# Designing a nanobody against a DUF3024 domain-containing protein

The target is a DUF3024 domain-containing protein: MAFNDLEFHAVKKEVEAFVESRRPPVHIRPELDVAYKIDDQTIEILEVRPQWNGEPGEKMEHATAKITYVRSQKAWNVYWMRASLKWELYERAKTLGDALEIVRADQHGCFFG

The starting nanobody, numbered sequentially rather than by an antibody scheme, is: DVQLVESGGGLVQPGGSLRLSCAASGFTVLLHPMGWFRQAPGKEREFIGSIGAYDGDTFYAVSEKGRFTISRDNSKNTLYLQMNSLRPEDTAVYYCAARLNGGSREYYDYWGQGTLVTVSS

Structure prediction before any mutation:
Amino acid sequence: MAFNDLEFHAVKKEVEAFVESRRPPVHIRPELDVAYKIDDQTIEILEVRPQWNGEPGEKMEHATAKITYVRSQKAWNVYWMRASLKWELYERAKTLGDALEIVRADQHGCFFG
Amino acid sequence: DVQLVESGGGLVQPGGSLRLSCAASGFTVLLHPMGWFRQAPGKEREFIGSIGAYDGDTFYAVSEKGRFTISRDNSKNTLYLQMNSLRPEDTAVYYCAARLNGGSREYYDYWGQGTLVTVSS
């Protein structure tokens, strides 16, 4: 089931802090930025770039990491995108903070590399 | 048009060093993930390492064990591969590659034509 109101606000606050820490300087952002979206119990970390065949100002988003909370396991599953364009489990974390740190550290170049 | 041109290959003695260059046009090297690959005769193309967009980290195949270093010079729009302690097994055609489109970190859409490195006495 989706996050309740208290869960959503806590998740949003933590994810926003993470995204802000990954964003490039303001002058780079028109060409490369980082964003997120939250849907149900899933967070996507997004890379934002100009749409290469689009009109000026049009952007495209590519999810570089996916984090899903699994209530039955009380765990946060971290996924990365494979060449098949399918999400593959990378690691499980006990907390959202640990899941975000896995993505931030990017030890194997799976998310930002 | 996007173009990647490798240079700096040649004949080098075992134990020697070589720096390869990849001059890019049609996009800004700083803003896109890039990688180095190689292919020896009769073998599959092998990942050497990559560098992430902007302040992104470098990542290297375990087999390289600190002998190779990837860097870029944004003023020249050029990616580099510094190769040290070269061995005959490093003989291959070396390719640079860029990811301009796509969501997977395993996928590169643009490739250079390659530069030959021969490590021989």

All complexes described here are computer models, and the binding outcomes drawn from them are predictions, not measurements.

## The three binding loops

The first mutant is L31F/R99F/R105L. In CDR1, binder L31 rests against target E31 and makes a backbone hydrogen bond to R49; in CDR3, R99 grazes target G113 and R105 meets target C110. Predicted binding is essentially unchanged, so the starting sequence remains the working design. F31 adds target I28, F99 reaches target H62, and L105 lies against target H62, F111 and F112. Binder H32 loses its hydrogen bond to R49, which may offset these additions.

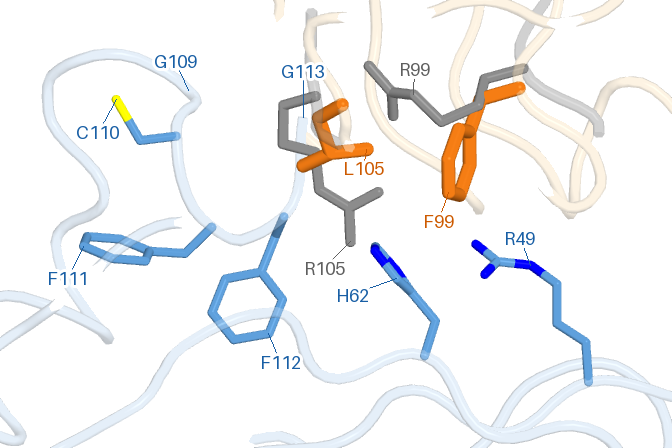
R105L and R99F near target H62, C110, F111 and F112, with old side chains gray, new ones orange and target residues blue. Throughout, dashed lines are the polar contacts of just the one model drawn; a bond that most other predictions lack is treated as absent in the text.

The swap E106Q alters a CDR3 glutamate that touches target W80, R82 and A83, forming a salt bridge with R82 and a hydrogen bond to the A83 backbone. Predicted affinity decreases. Q106 holds no stable contact, and binder S104 no longer leans on target M81. Glutamine is nearly the same size but neutral, so the charge probably anchors this stretch of loop.

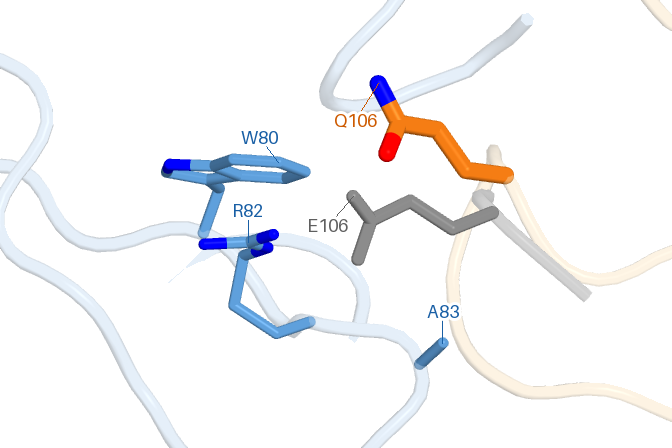
E106Q beside target W80, R82 and A83.

Next comes F59W in CDR2, where phenylalanine lies across target D106, Q107, H108, G109 and G113. The swap is computed to be favorable and enters the working design. Tryptophan trades Q107 for target F112 and hydrogen-bonds to the D106 backbone. Its broader ring and its NH donor, which phenylalanine lacks, plausibly suit the exposed backbone of this loop.

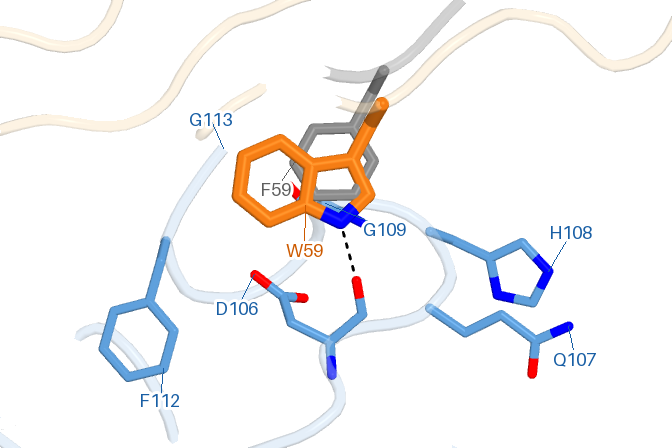
F59W against target D106, H108, G109, F112 and G113.

E106N changes the binder glutamate that pairs with target R82 and touches W80 and A83. By the model, this mutant is less likely to bind. Asparagine, like glutamine, finds no lasting partner. Two neutral amides of different lengths now point to the importance of the negative charge.

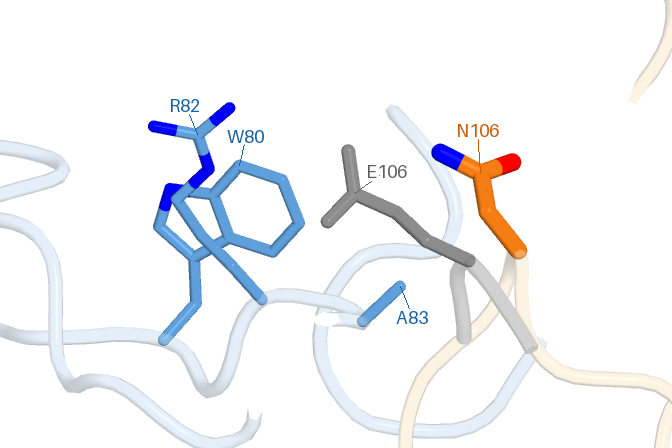
E106N with target W80, R82 and A83.

## CDR2 and its neighboring loops

In M34T/W59F/N101G, binder M34 has no regular target contact, W59 covers the target loop from D106 to G113, and binder N101 touches target W52. Predicted affinity decreases sharply. F59 regains target Q107 but gives up F112 and the hydrogen bond to D106, while T34 and G101 engage nothing steadily. Reversing F59W probably explains part of the loss; a looser CDR3 or altered packing within the nanobody could add to it.

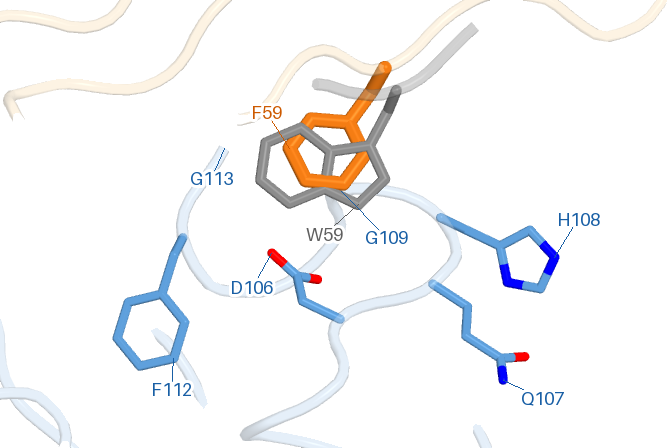
W59F beside target D106, Q107, H108 and F112.

Y54L replaces a CDR2 tyrosine seated against target P24, P25 and I28. Predicted binding is greatly reduced. Leucine keeps P24 and I28 and reaches target L32, but misses P25. The salt bridge from binder D55 to target R22 also disappears, as does the contact between W59 and target F112. Aromatic rings stack well on prolines, and this one may position much of CDR2.

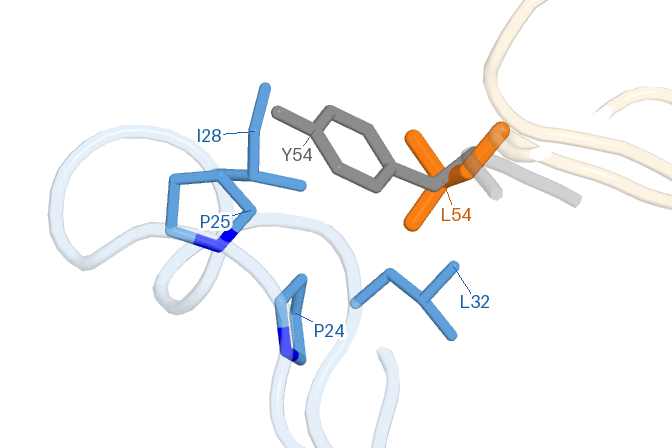
Y54L among target P24, P25, I28 and L32.

With W59T, threonine takes the place of the ring spanning target D106, H108, G109, F112 and G113. The swap is computed to be strongly unfavorable. Only the H108 contact survives. Threonine can donate a hydrogen bond, but it is apparently too short to reach the D106 backbone or cover the loop.

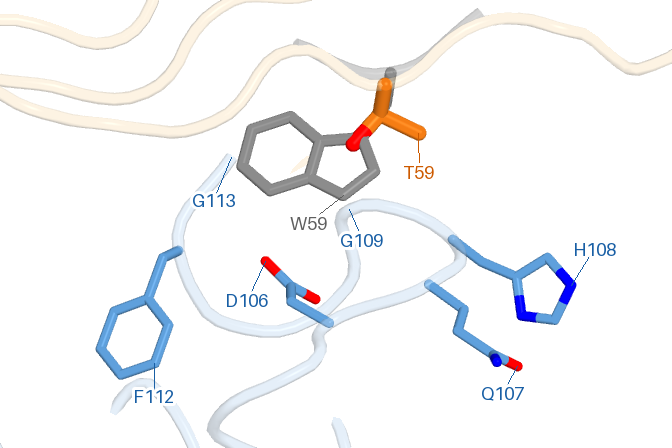
W59T facing target D106, H108, G109 and F112.

H32Y/W59F changes two hydrogen-bonding binder residues: H32 bonds to target R49, and W59 to the target D106 backbone. Predicted affinity decreases. Both bonds are lost, although Y32 still lies against R49 and binder F27 gains contact with target W52. The return to F59 could account for the result by itself, leaving the effect of Y32 uncertain.

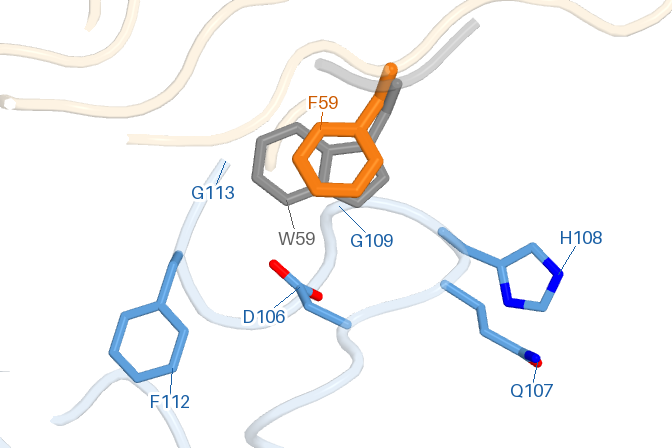
W59F alongside target D106, H108, F112 and G113.

The mutant P33A/W59F/G102F combines the same swap at the target D106 loop with two at lightly engaged sites. Binder P33 skims target R49, F112 and G113, and binder G102 just reaches target H62. The model makes this mutant much less likely to bind. F102 meets target R49, M60 and H62, and binder S104 adds target A83, but F59 lacks the hydrogen bond and A33 only brushes G113. The contacts do not readily explain so large a loss; replacing proline and glycine may disturb the loop shapes.

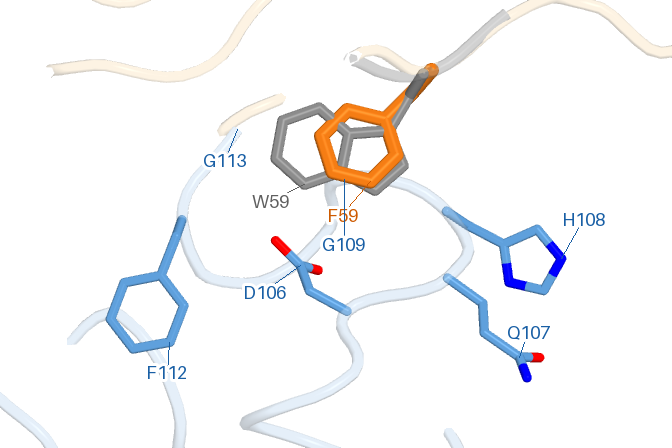
W59F near target D106, Q107, G109 and G113.

## Around target R49, R22 and H62

H32D puts an acid in place of the CDR1 histidine that hydrogen-bonds to target R49. Predicted binding is reduced by a wide margin. D32 does form a salt bridge with R49, so the contacts alone give no explanation. One possibility is that stripping water from the carboxylate costs more than the ion pair returns.

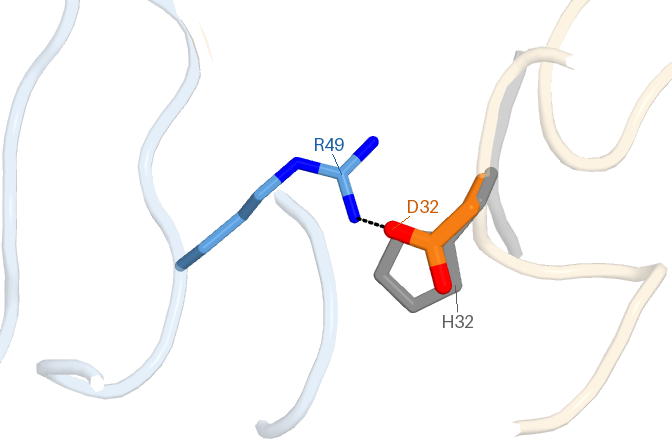
H32D next to target R49.

In D55W/G103R, binder D55 starts with a salt bridge to target R22, while binder G103 makes glancing contact with target H62 and M81. Predicted affinity increases, and both swaps join W59 in the working design. W55 lies against target R22 and P24 and hydrogen-bonds to the R22 backbone, while R103 settles against H62. The added surface may outweigh the lost salt bridge and a lost contact between binder S104 and target R82, though neither swap can be credited alone.

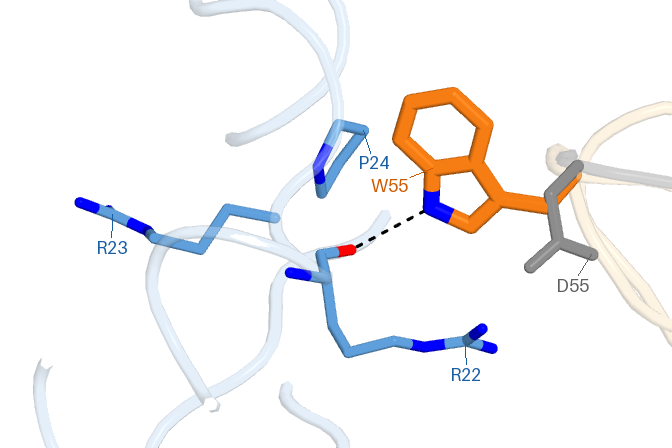
D55W beside target R22, R23 and P24.

W59L/R103H exchanges the tryptophan on the target D106 loop and the arginine now touching target H62. The pair is computed to be unfavorable. H103 keeps H62 and adds a hydrogen bond to it, and binder W55 gains target L32 and V34, but L59 retains only target H108. The resemblance to W59T suggests that lost coverage at position 59 dominates.

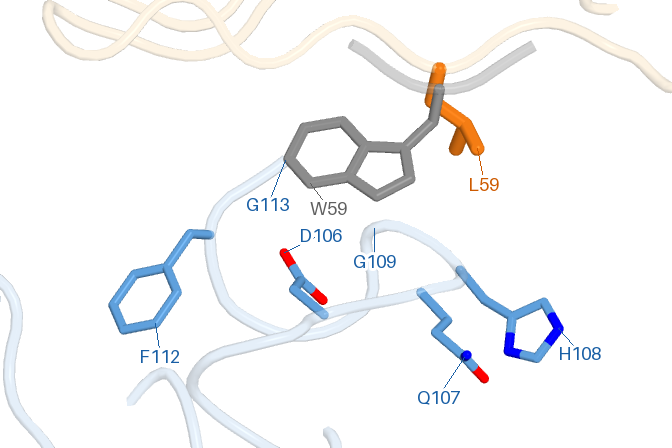
W59L with target D106, H108, G109 and F112.

L100I/R103N concerns two CDR3 residues, L100 against target W52 and R103 against target H62. Predicted binding is about the same, and neither swap is kept. Each new side chain preserves its predecessor's partner. Contact with H62 therefore seems not to require a positive charge or the full length of arginine.

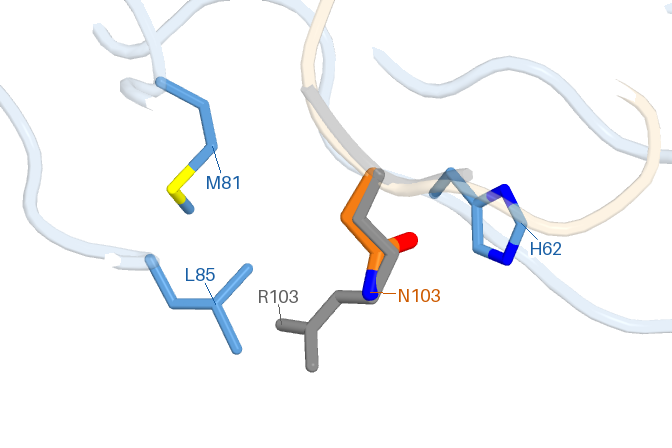
R103N near target H62, M81 and L85.

## The target loops across the interface

In G52I/W55Y/E106D, binder G52 grazes target F112, W55 touches target R22 and P24, and binder E106 engages target W80, R82 and A83. Predicted affinity decreases. I52 contacts target F112 and G113, while binder W59 loses F112. Y55 bonds to the backbones of target R22 and R23 but leaves P24. The new aspartate keeps the salt bridge and the A83 hydrogen bond, yet misses W80. Nearby, binder S104 loses its bond to target M81, although it gains target R82 and binder Y107 gains A83. A shorter acid may shift CDR3, or I52 may crowd W59; the effects cannot be separated.

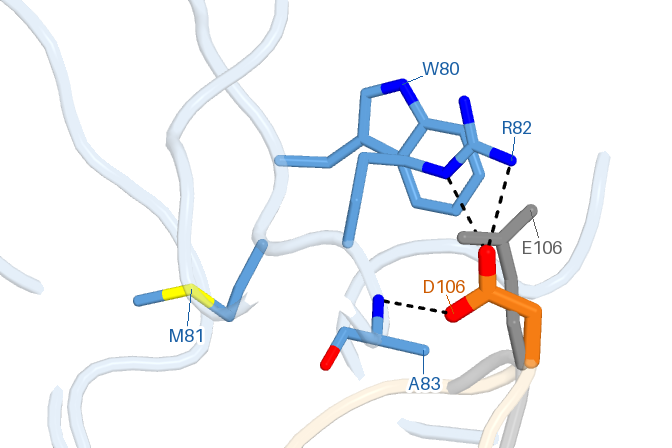
E106D among target W80, M81, R82 and A83.

L30I/H32Y lies within CDR1, where L30 has no consistent target partner and H32 both touches and hydrogen-bonds to target R49. By the model, the mutant is about as likely to bind as the working design, which stays as it is. I30 remains unengaged, and Y32 rests on R49 without the bond. That bond thus appears dispensable when a ring keeps the contact, supporting W59F as the main cost in H32Y/W59F.

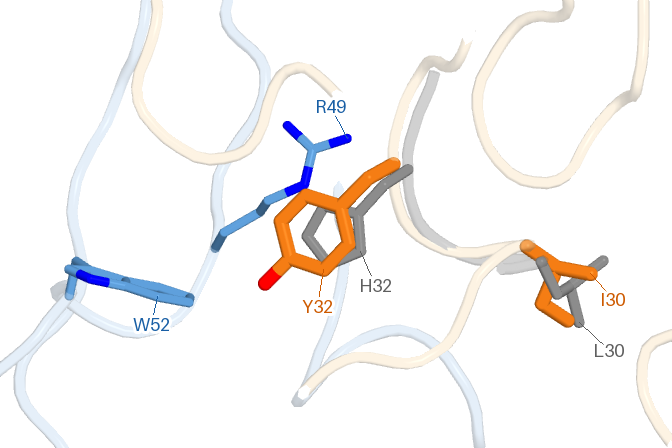
H32Y and L30I with target R49 and W52.

T28R/W55F/R105P spans all three loops. Binder T28 makes no stable contact, W55 meets target R22 and P24, and R105 touches target C110. Predicted binding is improved, and all three swaps pass into the working design. R28 stays unengaged, and F55 lies against target R22 and R23 without the backbone hydrogen bond. P105 contacts target W80 as well as C110, while binder R103 gains target L85 and S104 regains target R82. Proline may hold CDR3 in a fitting shape, but its contribution is not isolated.

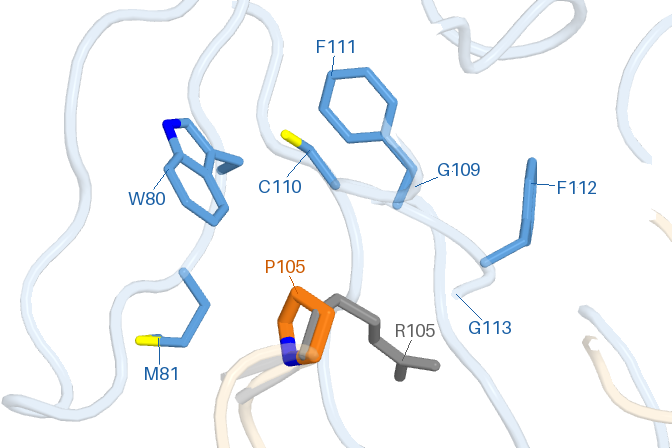
R105P near target W80, M81, C110 and F112.

W59R substitutes arginine for the ring covering target D106, H108, G109, F112 and G113. The swap is computed to be unfavorable. Arginine keeps the backbone hydrogen bond and adds a salt bridge to D106, but loses F112 and G113. Binder R99 also loses its hydrogen bond to the G113 backbone. Broad aromatic coverage seems to matter more here than charge pairing.

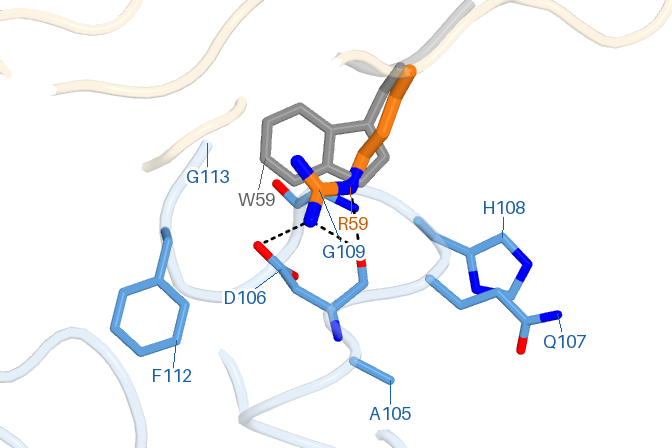
W59R beside target D106, H108, F112 and G113.

## What this target wants from a binder

The best design overall carries T28R/D55F/F59W/G103R/R105P. Its predicted binding is greatly improved over the start, and its interface is modeled with confidence.

Its sequence is: DVQLVESGGGLVQPGGSLRLSCAASGFRVLLHPMGWFRQAPGKEREFIGSIGAYFGDTWYAVSEKGRFTISRDNSKNTLYLQMNSLRPEDTAVYYCAARLNGRSPEYYDYWGQGTLVTVSS

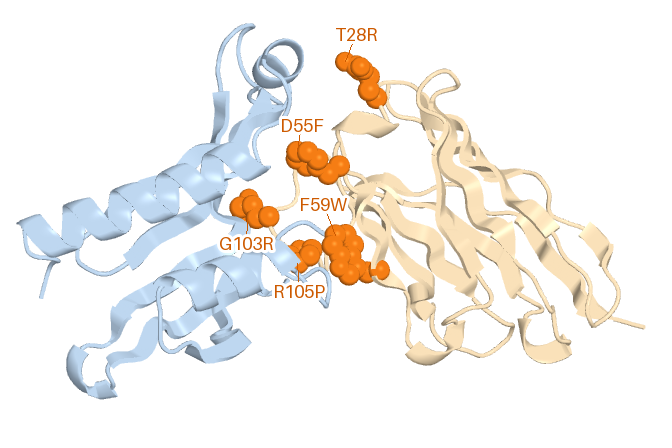
The final complex, with the target pale blue, the binder pale orange and side chains that differ from the start as orange spheres.

The predictions favor three binder anchors, each supported by single swaps. Position 59 prefers tryptophan, which both covers the target loop from D106 to G113 and bonds to its backbone. Position 54 prefers tyrosine to leucine against target P24, P25 and I28. Position 106 prefers glutamate, with the charge to pair with target R82 and the length to reach W80.

Evidence for the surrounding positions comes mostly from combined swaps. It favors an aromatic residue at binder position 55 beside target R22, a side chain such as arginine or asparagine at 103 against target H62, and proline at 105 near target W80 and C110. Position 32 accepts histidine or tyrosine against target R49, while binder R28 has no demonstrated role.

The models argue against neutral amides at 106, aspartate at 32, and smaller or nonaromatic residues at 59. A new salt bridge is not sufficient reason to keep a swap: those formed at positions 32 and 59 both come with reduced predicted binding.